# Designing a minibinder for a MarR family regulator

The target is a DNA-binding MarR family transcriptional regulator from Actinomycetes.

Target sequence: MSKESLTNSFLQTLYPLSAHLSARRTLSPGKLGVLRHLEGHGNSTTTELAAILHVSTQGISLAVRELERLGFVARIPDPEDRRRIRIELTDAGREGLAEELAAGHGWMDRALKDRLTEQERRDLEAIVPLLRKLGSESPRG

Starting binder sequence: MSFDLESEEAKSELVDIILDLAHKYMVQAFKENGFKNKEEVVKYVREKFPDDSEDTELILRLFLQEFEFFSGFKDQ

Predicted complex (target, then binder):
Amino acid sequence: MSKESLTNSFLQTLYPLSAHLSARRTLSPGKLGVLRHLEGHGNSTTTELAAILHVSTQGISLAVRELERLGFVARIPDPEDRRRIRIELTDAGREGLAEELAAGHGWMDRALKDRLTEQERRDLEAIVPLLRKLGSESPRG
Amino acid sequence: MSFDLESEEAKSELVDIILDLAHKYMVQAFKENGFKNKEEVVKYVREKFPDDSEDTELILRLFLQEFEFFSGFKDQ
């Protein structure tokens, strides 16, 4: 119970913060996740994207269709199996991703300056490595 | 190993960490609760955030967008 209570308290803080960071974005976090993965790891199949992002292949297929309509991704033949399609980030997609990520940065800049003292910013700096650990692959599996 | 929030790179990383964590926990919530539709997601969010506030509306929008992505369900 205290372990769930701590988790719930953390999420009560995390979700409003994430919502504010996403408020001026035009793409959902999931679609942004697709673009970020393609930028960092190269082209991928929808099955690979679904596995990496922990979502259904149907969800990936719908997201890819919309991203392609926007010109942010393209379908290309898999060089190892021409019947398979890989998803590739376009130049427009790289620019769109950068714009979407930057939209939340402005809010964060203002929040840090307007809402936190110098000492509180330093306290936050000390917590970031803990946040990284929470976000990394869990050994509990 | 100092993390310096005055740098643009550090601020960008912090934003990425927060969004990645939120995404992971939302996906975990979807798997644990087995939501079948958007109405169940709405109920879950309103139980967790019972205020009728601007923050709750933003959180609900975020959850519904992620549920759409998670489930493959498209909402116009």

All structures and effects on binding described here are computed predictions, and none has been measured in an experiment.

## 1. I17A

I17, in the binder's first helix, lies against target L131 and R132. Shortening it to alanine is predicted to be helpful, and this variant becomes the best design so far.

A17 keeps R132 but no longer reaches L131. Elsewhere, binder E8 gains a hydrogen bond to target H105, while binder K48 loses one to target N8. A smaller side chain may let the helix settle more comfortably.

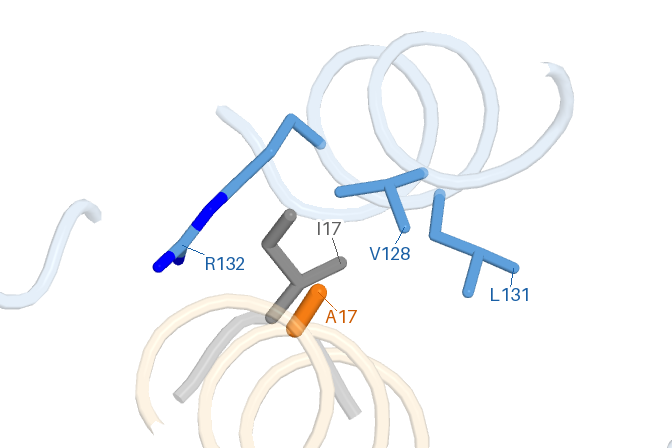
I17A beside target V128, L131 and R132, with the old side chain in gray, the new one in orange and target residues in blue. Only one of the repeated predictions is pictured each time, with dashes for its possible hydrogen bonds; the text goes by what most predictions agree on, which may be fewer bonds.

## 2. F3V

F3, in the binder's opening loop, touches target E125 and V128. With valine here, predicted binding is about the same, and the change is not kept. V3 reaches only E125, suggesting that the ring's contact with V128 contributes little.

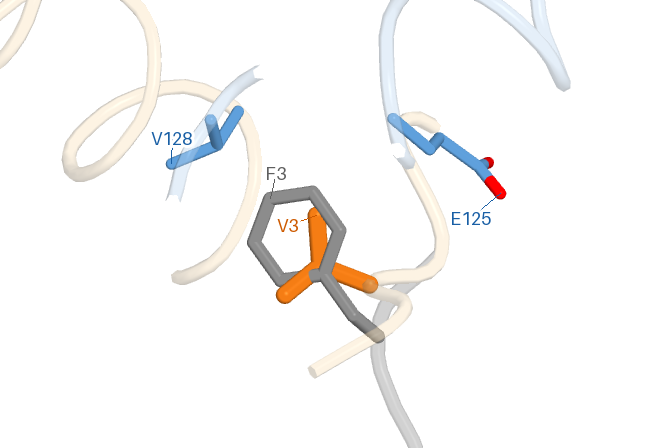
F3V with target E125 and V128.

## 3. V15L and F49H

Binder V15, in the first helix, meets target L21 and M108, while F49, in the loop after the second helix, rests against target Q12, Y15 and P16. The double variant is a far poorer predicted binder and is dropped.

L15 additionally reaches target G104 and H105, whereas H49 retains only Q12. Leucine may crowd its site, or the more polar histidine may give up useful nonpolar contact. The variant cannot separate these explanations.

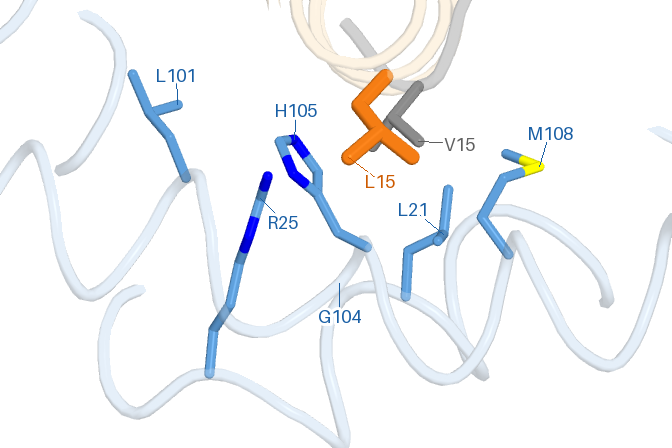
V15L among target L21, G104, H105 and M108.

## 4. S12E and F70Y

S12 in the binder's first helix grazes target H105, and F70 in its third helix grazes target V55 and S56. Together the changes are predicted to be harmless, but they bring no gain and are not kept.

E12 lies against H105, which loses its hydrogen bond to binder E8, and Y70 only brushes V55. Binder R61 gains hydrogen bonds to the target backbone at A23 and R25, so new hydrogen bonds need not mean a better prediction.

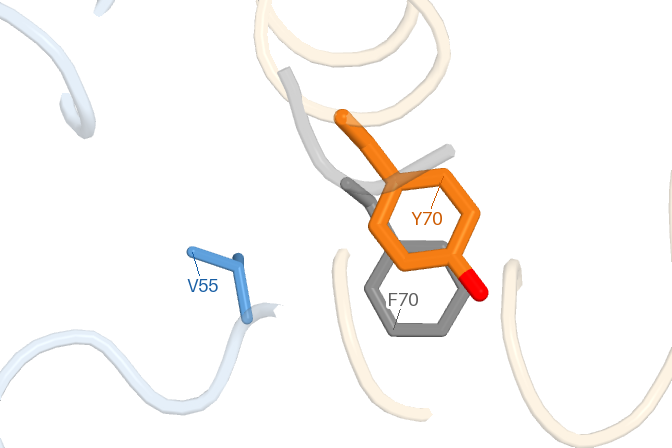
F70Y next to target V55.

## 5. E8P

E8, early in the binder's first helix, hydrogen-bonds to target H105 but sits near the like-charged target D109. Proline leaves predicted binding essentially unchanged, so E8 stays.

P8 has no lasting contact with the target. Losing the hydrogen bond may be offset by removing the repulsion, and proline is often tolerated near the start of a helix.

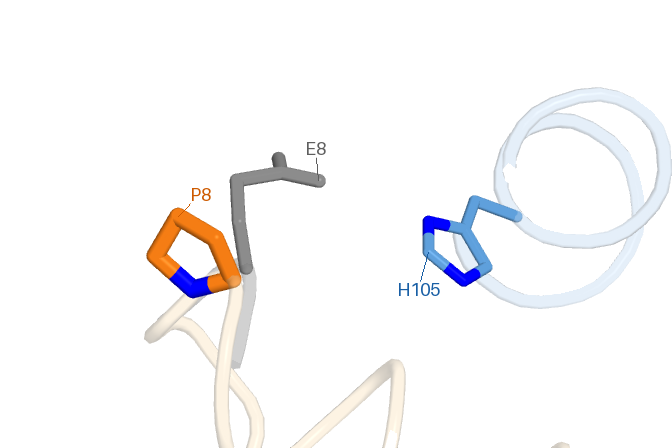
E8P with target H105.

## 6. F3Y

Binder F3, still against target E125 and V128, now gains a hydroxyl group by becoming tyrosine. The variant is predicted to bind about equally well and is set aside. Like valine, Y3 touches only E125, which again suggests a permissive loop position.

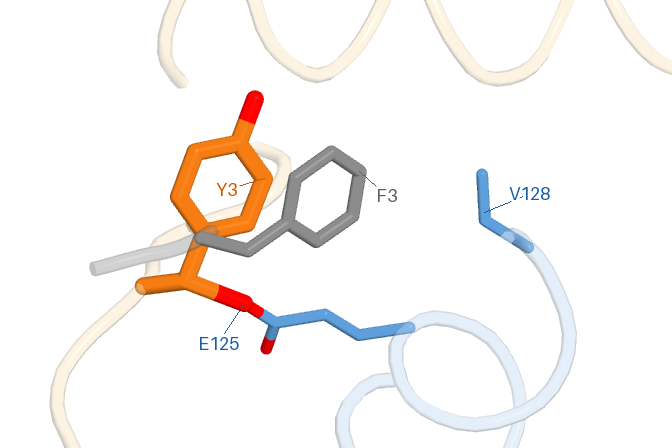
F3Y with target E125 and V128.

## 7. K11M and A22V

In the binder's first helix, K11 forms a salt bridge with target D109, and A22 touches target L14. This variant is predicted to bind more tightly, and both changes join I17A in the best design so far.

M11 trades the salt bridge for contact along target H105, M108 and D109. V22 keeps target L14 and adds Y15 and S18, while neighbouring binder H23 gains a hydrogen bond to the backbone of target L53. Broader nonpolar contact is a plausible reason, though neither change can be credited alone.

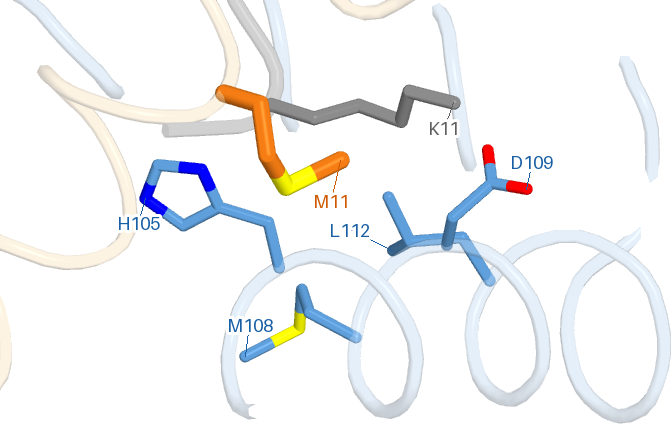
K11M beside target H105, M108, D109 and L112.

## 8. L19H

L19, in the binder's first helix, now makes only glancing contact with target S18, L21, R25, L32 and R36. Histidine gives a better predicted binder and is carried forward.

H19 rests against target P29 and hydrogen-bonds to its backbone and to target R36. Binder L5 also gains contact with target L112. The partly polar surroundings of position 19 probably suit a ring that can donate and accept hydrogen bonds better than a loosely fitting leucine.

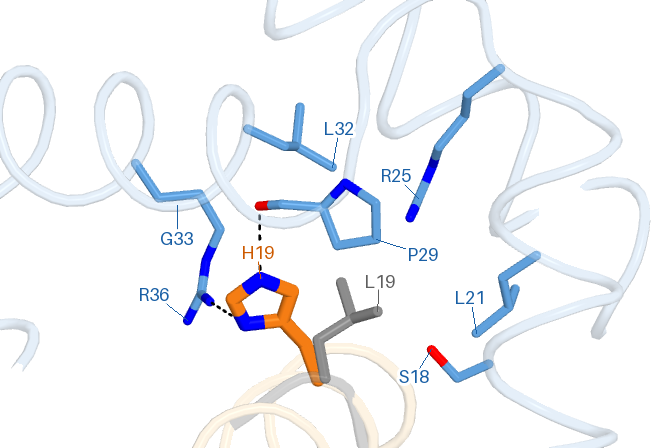
L19H among target S18, L21, R25, P29, L32 and R36.

## 9. S12E and H23F

Both changes are in the binder's first helix, where S12 skims target H105, and H23 touches target L53 and hydrogen-bonds to its backbone. The pair is predicted to be harmful and is rejected.

E12 contacts H105, and F23 meets target P29, G30 and L53. However, phenylalanine cannot make the old hydrogen bond, and binder H19 loses its bond to P29. S12E appeared without harm in variant 4, so H23F is the likelier cause, although it is not tested alone.

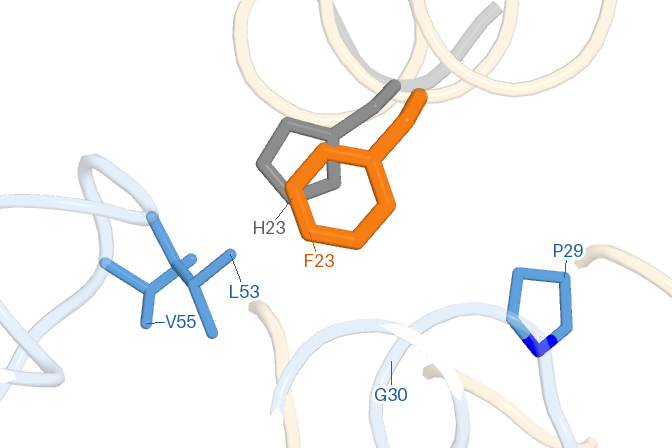
H23F with target P29, G30, L53 and V55.

## 10. D4A and F63H

D4 in the binder's opening loop hardly reaches target E125, while F63 in its third helix leans on target Y15. Predicted binding holds steady, and neither change is adopted.

A4 remains marginal, and H63 still meets Y15. Removing an acid near E125 brings no evident benefit in this pairing, and histidine may be an adequate stand-in for the ring at 63.

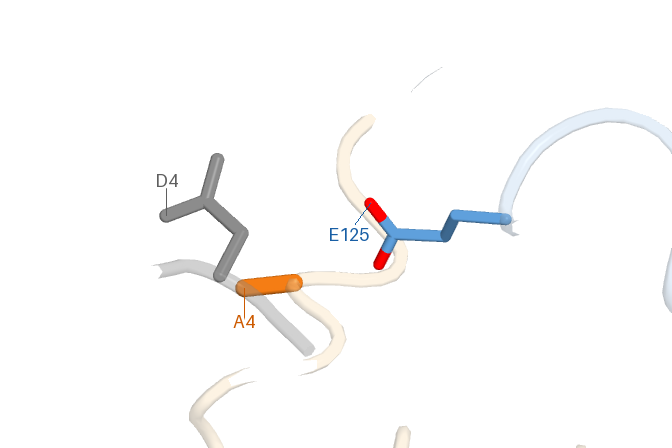
D4A near target E125.

## 11. L21I

Binder L21, in the first helix, sits against target L14, L134 and G135. Its isomer isoleucine is predicted to be harmless, with no advantage, so leucine stays. I21 keeps target L14 and L134 and exchanges G135 for L131. This nonpolar patch appears to accept either shape.

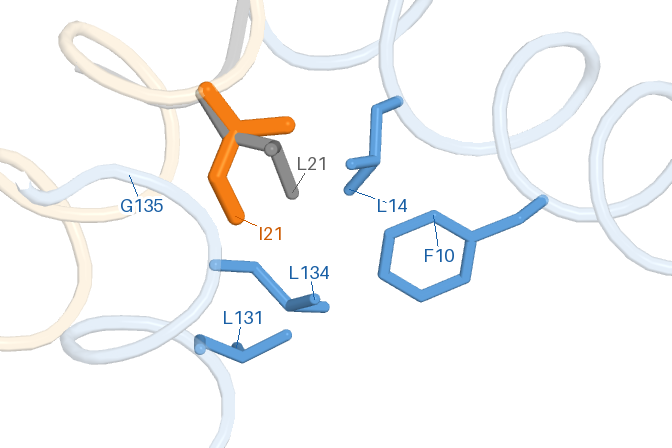
L21I among target F10, L14, L131, L134 and G135.

## 12. G72M

G72, in the loop after the binder's third helix, lies just within reach of target S56, Q58, G59 and L62. With methionine, the variant is predicted to bind much more weakly and is discarded.

M72 contacts target L62, but far along the chain, binder H19 loses its hydrogen bonds to target P29 and R36. Glycine may allow a close approach or a backbone shape that methionine cannot, so that the change shifts the wider interface.

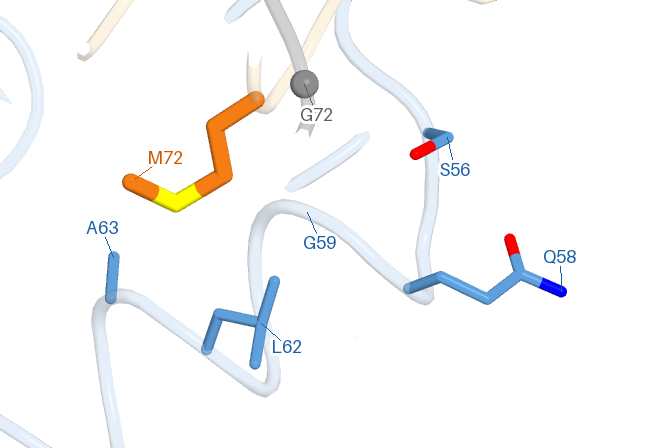
G72M with target S56, Q58, G59, L62 and A63.

## 13. K24P

K24, in the binder's first helix, hydrogen-bonds to the backbone of target L134, touches G135 and forms a salt bridge with E137. Proline here is predicted to be very harmful, and lysine is retained.

P24 holds none of these contacts, and binder H23 loses its hydrogen bond to target L53. Proline also lacks the backbone NH needed within a helix. Unlike position 8, this site lies well along the helix, so distortion probably adds to the loss.

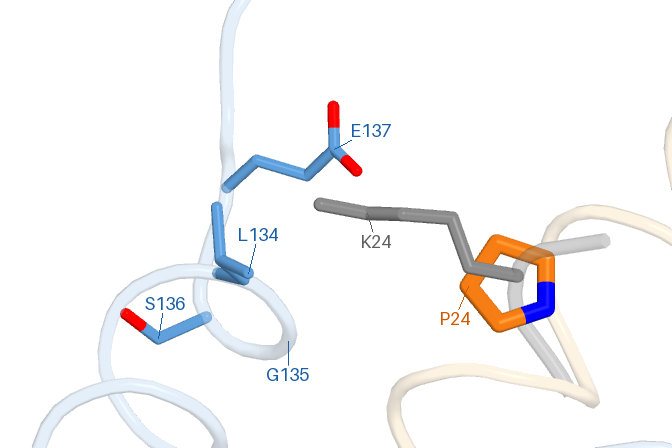
K24P beside target L134, G135, S136 and E137.

## 14. M11L

Binder M11 spans target H105, M108 and D109 from the first helix. Leucine makes an equally good predicted binder, leaving the best design so far unchanged. L11 touches the same residues, suggesting that methionine's sulfur and flexibility are not essential.

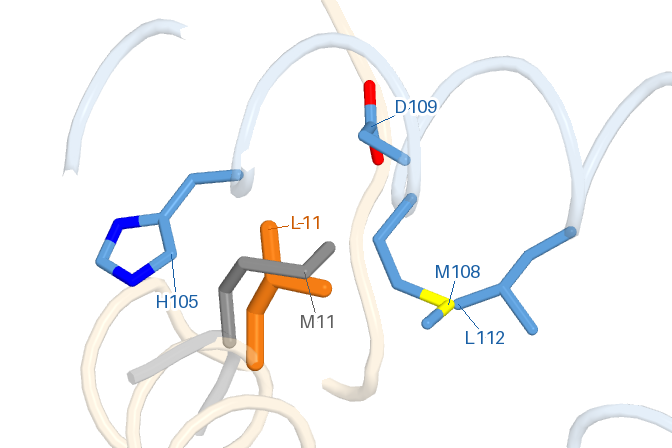
M11L beside target H105, M108, D109 and L112.

## 15. F3V and K48Q

Binder F3, in the opening loop, now only brushes target R121, and K48, in the second helix, hydrogen-bonds through its backbone to target Q12. The variant is predicted to bind worse and is not kept.

V3 grazes target E125, Q48 preserves the backbone bond, and binder Y25 loses target T7. These small shifts do not clearly explain the result. F3V was neutral in an earlier design, which casts suspicion on K48Q without isolating it.

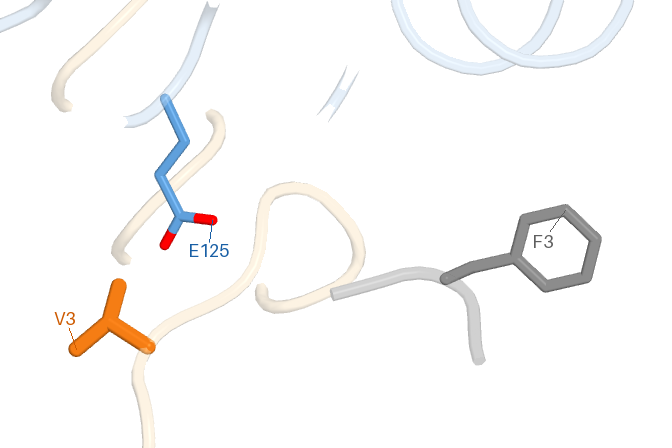
F3V near target E125, with the old binder laid onto the new pose.

## 16. F49Y

Binder F49, in the loop after the second helix, contacts target Q12 and Y15. Tyrosine makes little difference to predicted binding and is not adopted. Y49 keeps these partners, although binder K48 loses its backbone hydrogen bond to Q12. The preserved six-membered ring probably does the same job.

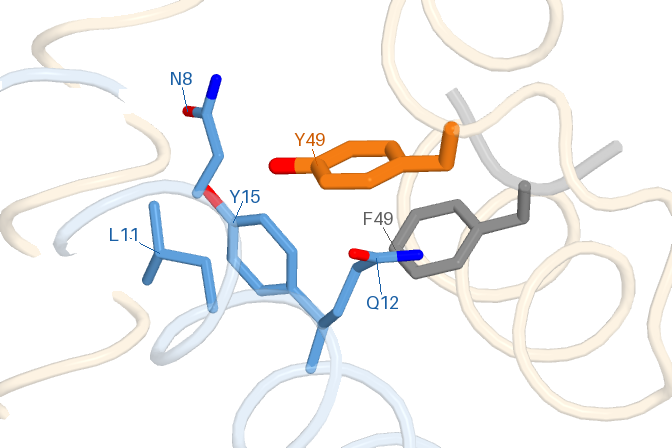
F49Y with target N8, L11, Q12 and Y15.

## 17. Q65V

Q65, in the binder's third helix, hydrogen-bonds to target S22 and lies against S28 and P29. The valine variant is predicted to bind about as tightly, and Q65 stays.

V65 touches only S28, and binder D55 loses its hydrogen bond to target H20. These polar contacts may be worth little overall, perhaps because water can replace them.

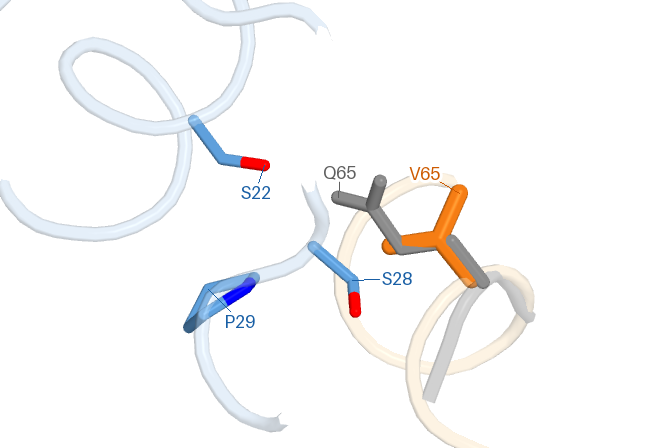
Q65V with target S22, S28 and P29.

## 18. L14D

Binder L14, in the first helix, nestles among target M108, L124 and V128. Aspartate yields a poorer predicted binder and is rejected.

D14 keeps only V128, and binder L5 and A17 lose contact with target L112 and R132, respectively. A short, charged side chain probably fills this nonpolar patch poorly and pays a cost for shedding water.

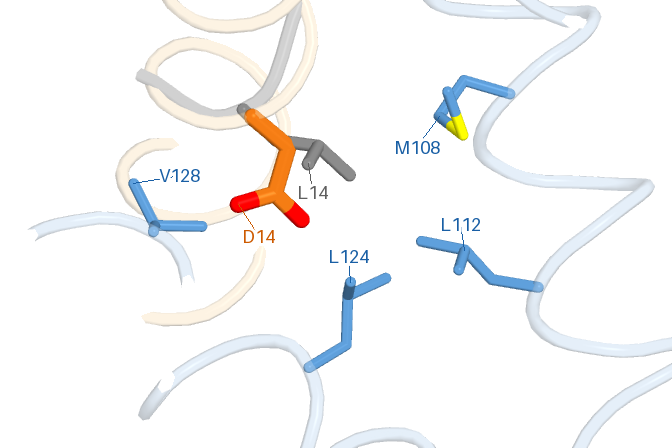
L14D among target M108, L112, L124 and V128.

## The final design

The best design overall is variant 8, which carries I17A, K11M, A22V and L19H. It is predicted to bind far better than the starting design, and its interface is modelled with confidence.

Final binder sequence: MSFDLESEEAMSELVDAIHDLVHKYMVQAFKENGFKNKEEVVKYVREKFPDDSEDTELILRLFLQEFEFFSGFKDQ

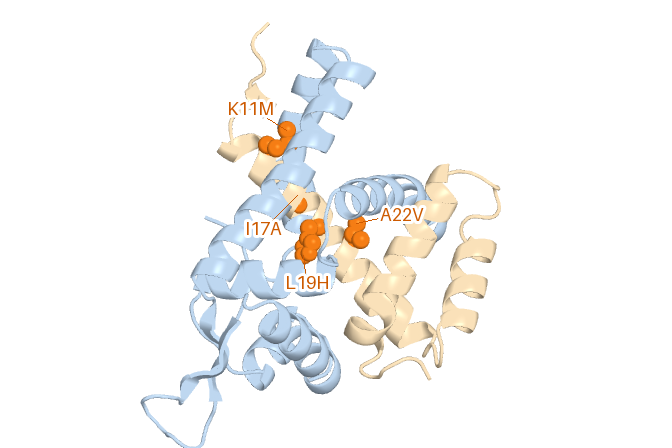
The whole final complex, with the target in pale blue, the binder in pale orange and the side chains that differ from the start as orange spheres.

## What this target wants from a binder

The predictions favor a closely fitted first helix, where all the retained changes lie. Its nonpolar positions suit methionine or leucine at 11, beside target M108, leucine at 14, and leucine or isoleucine at 21. Alanine is preferred to isoleucine at 17. Valine at 22 and methionine at 11 are supported as a pair.

The same helix also appears to need polar side chains. Binder H19 hydrogen-bonds to target P29 and R36, binder H23 to the backbone of target L53, and binder K24 pairs with target E137. Beyond this helix, binder rings at 49 and 63 meet target Y15, while binder E66 and F69, neither of them varied, cover the region around target G30.

The predictions argue against aspartate at binder position 14, proline at 24 and a bulky replacement for G72. They also disfavor V15L with F49H, S12E with H23F, and F3V with K48Q. The single changes tried at 3, 8 and 65 matter little. Overall, the favored binder matches each side chain's size and polarity to its patch of the target while preserving the hydrogen bonds of H19, H23 and K24.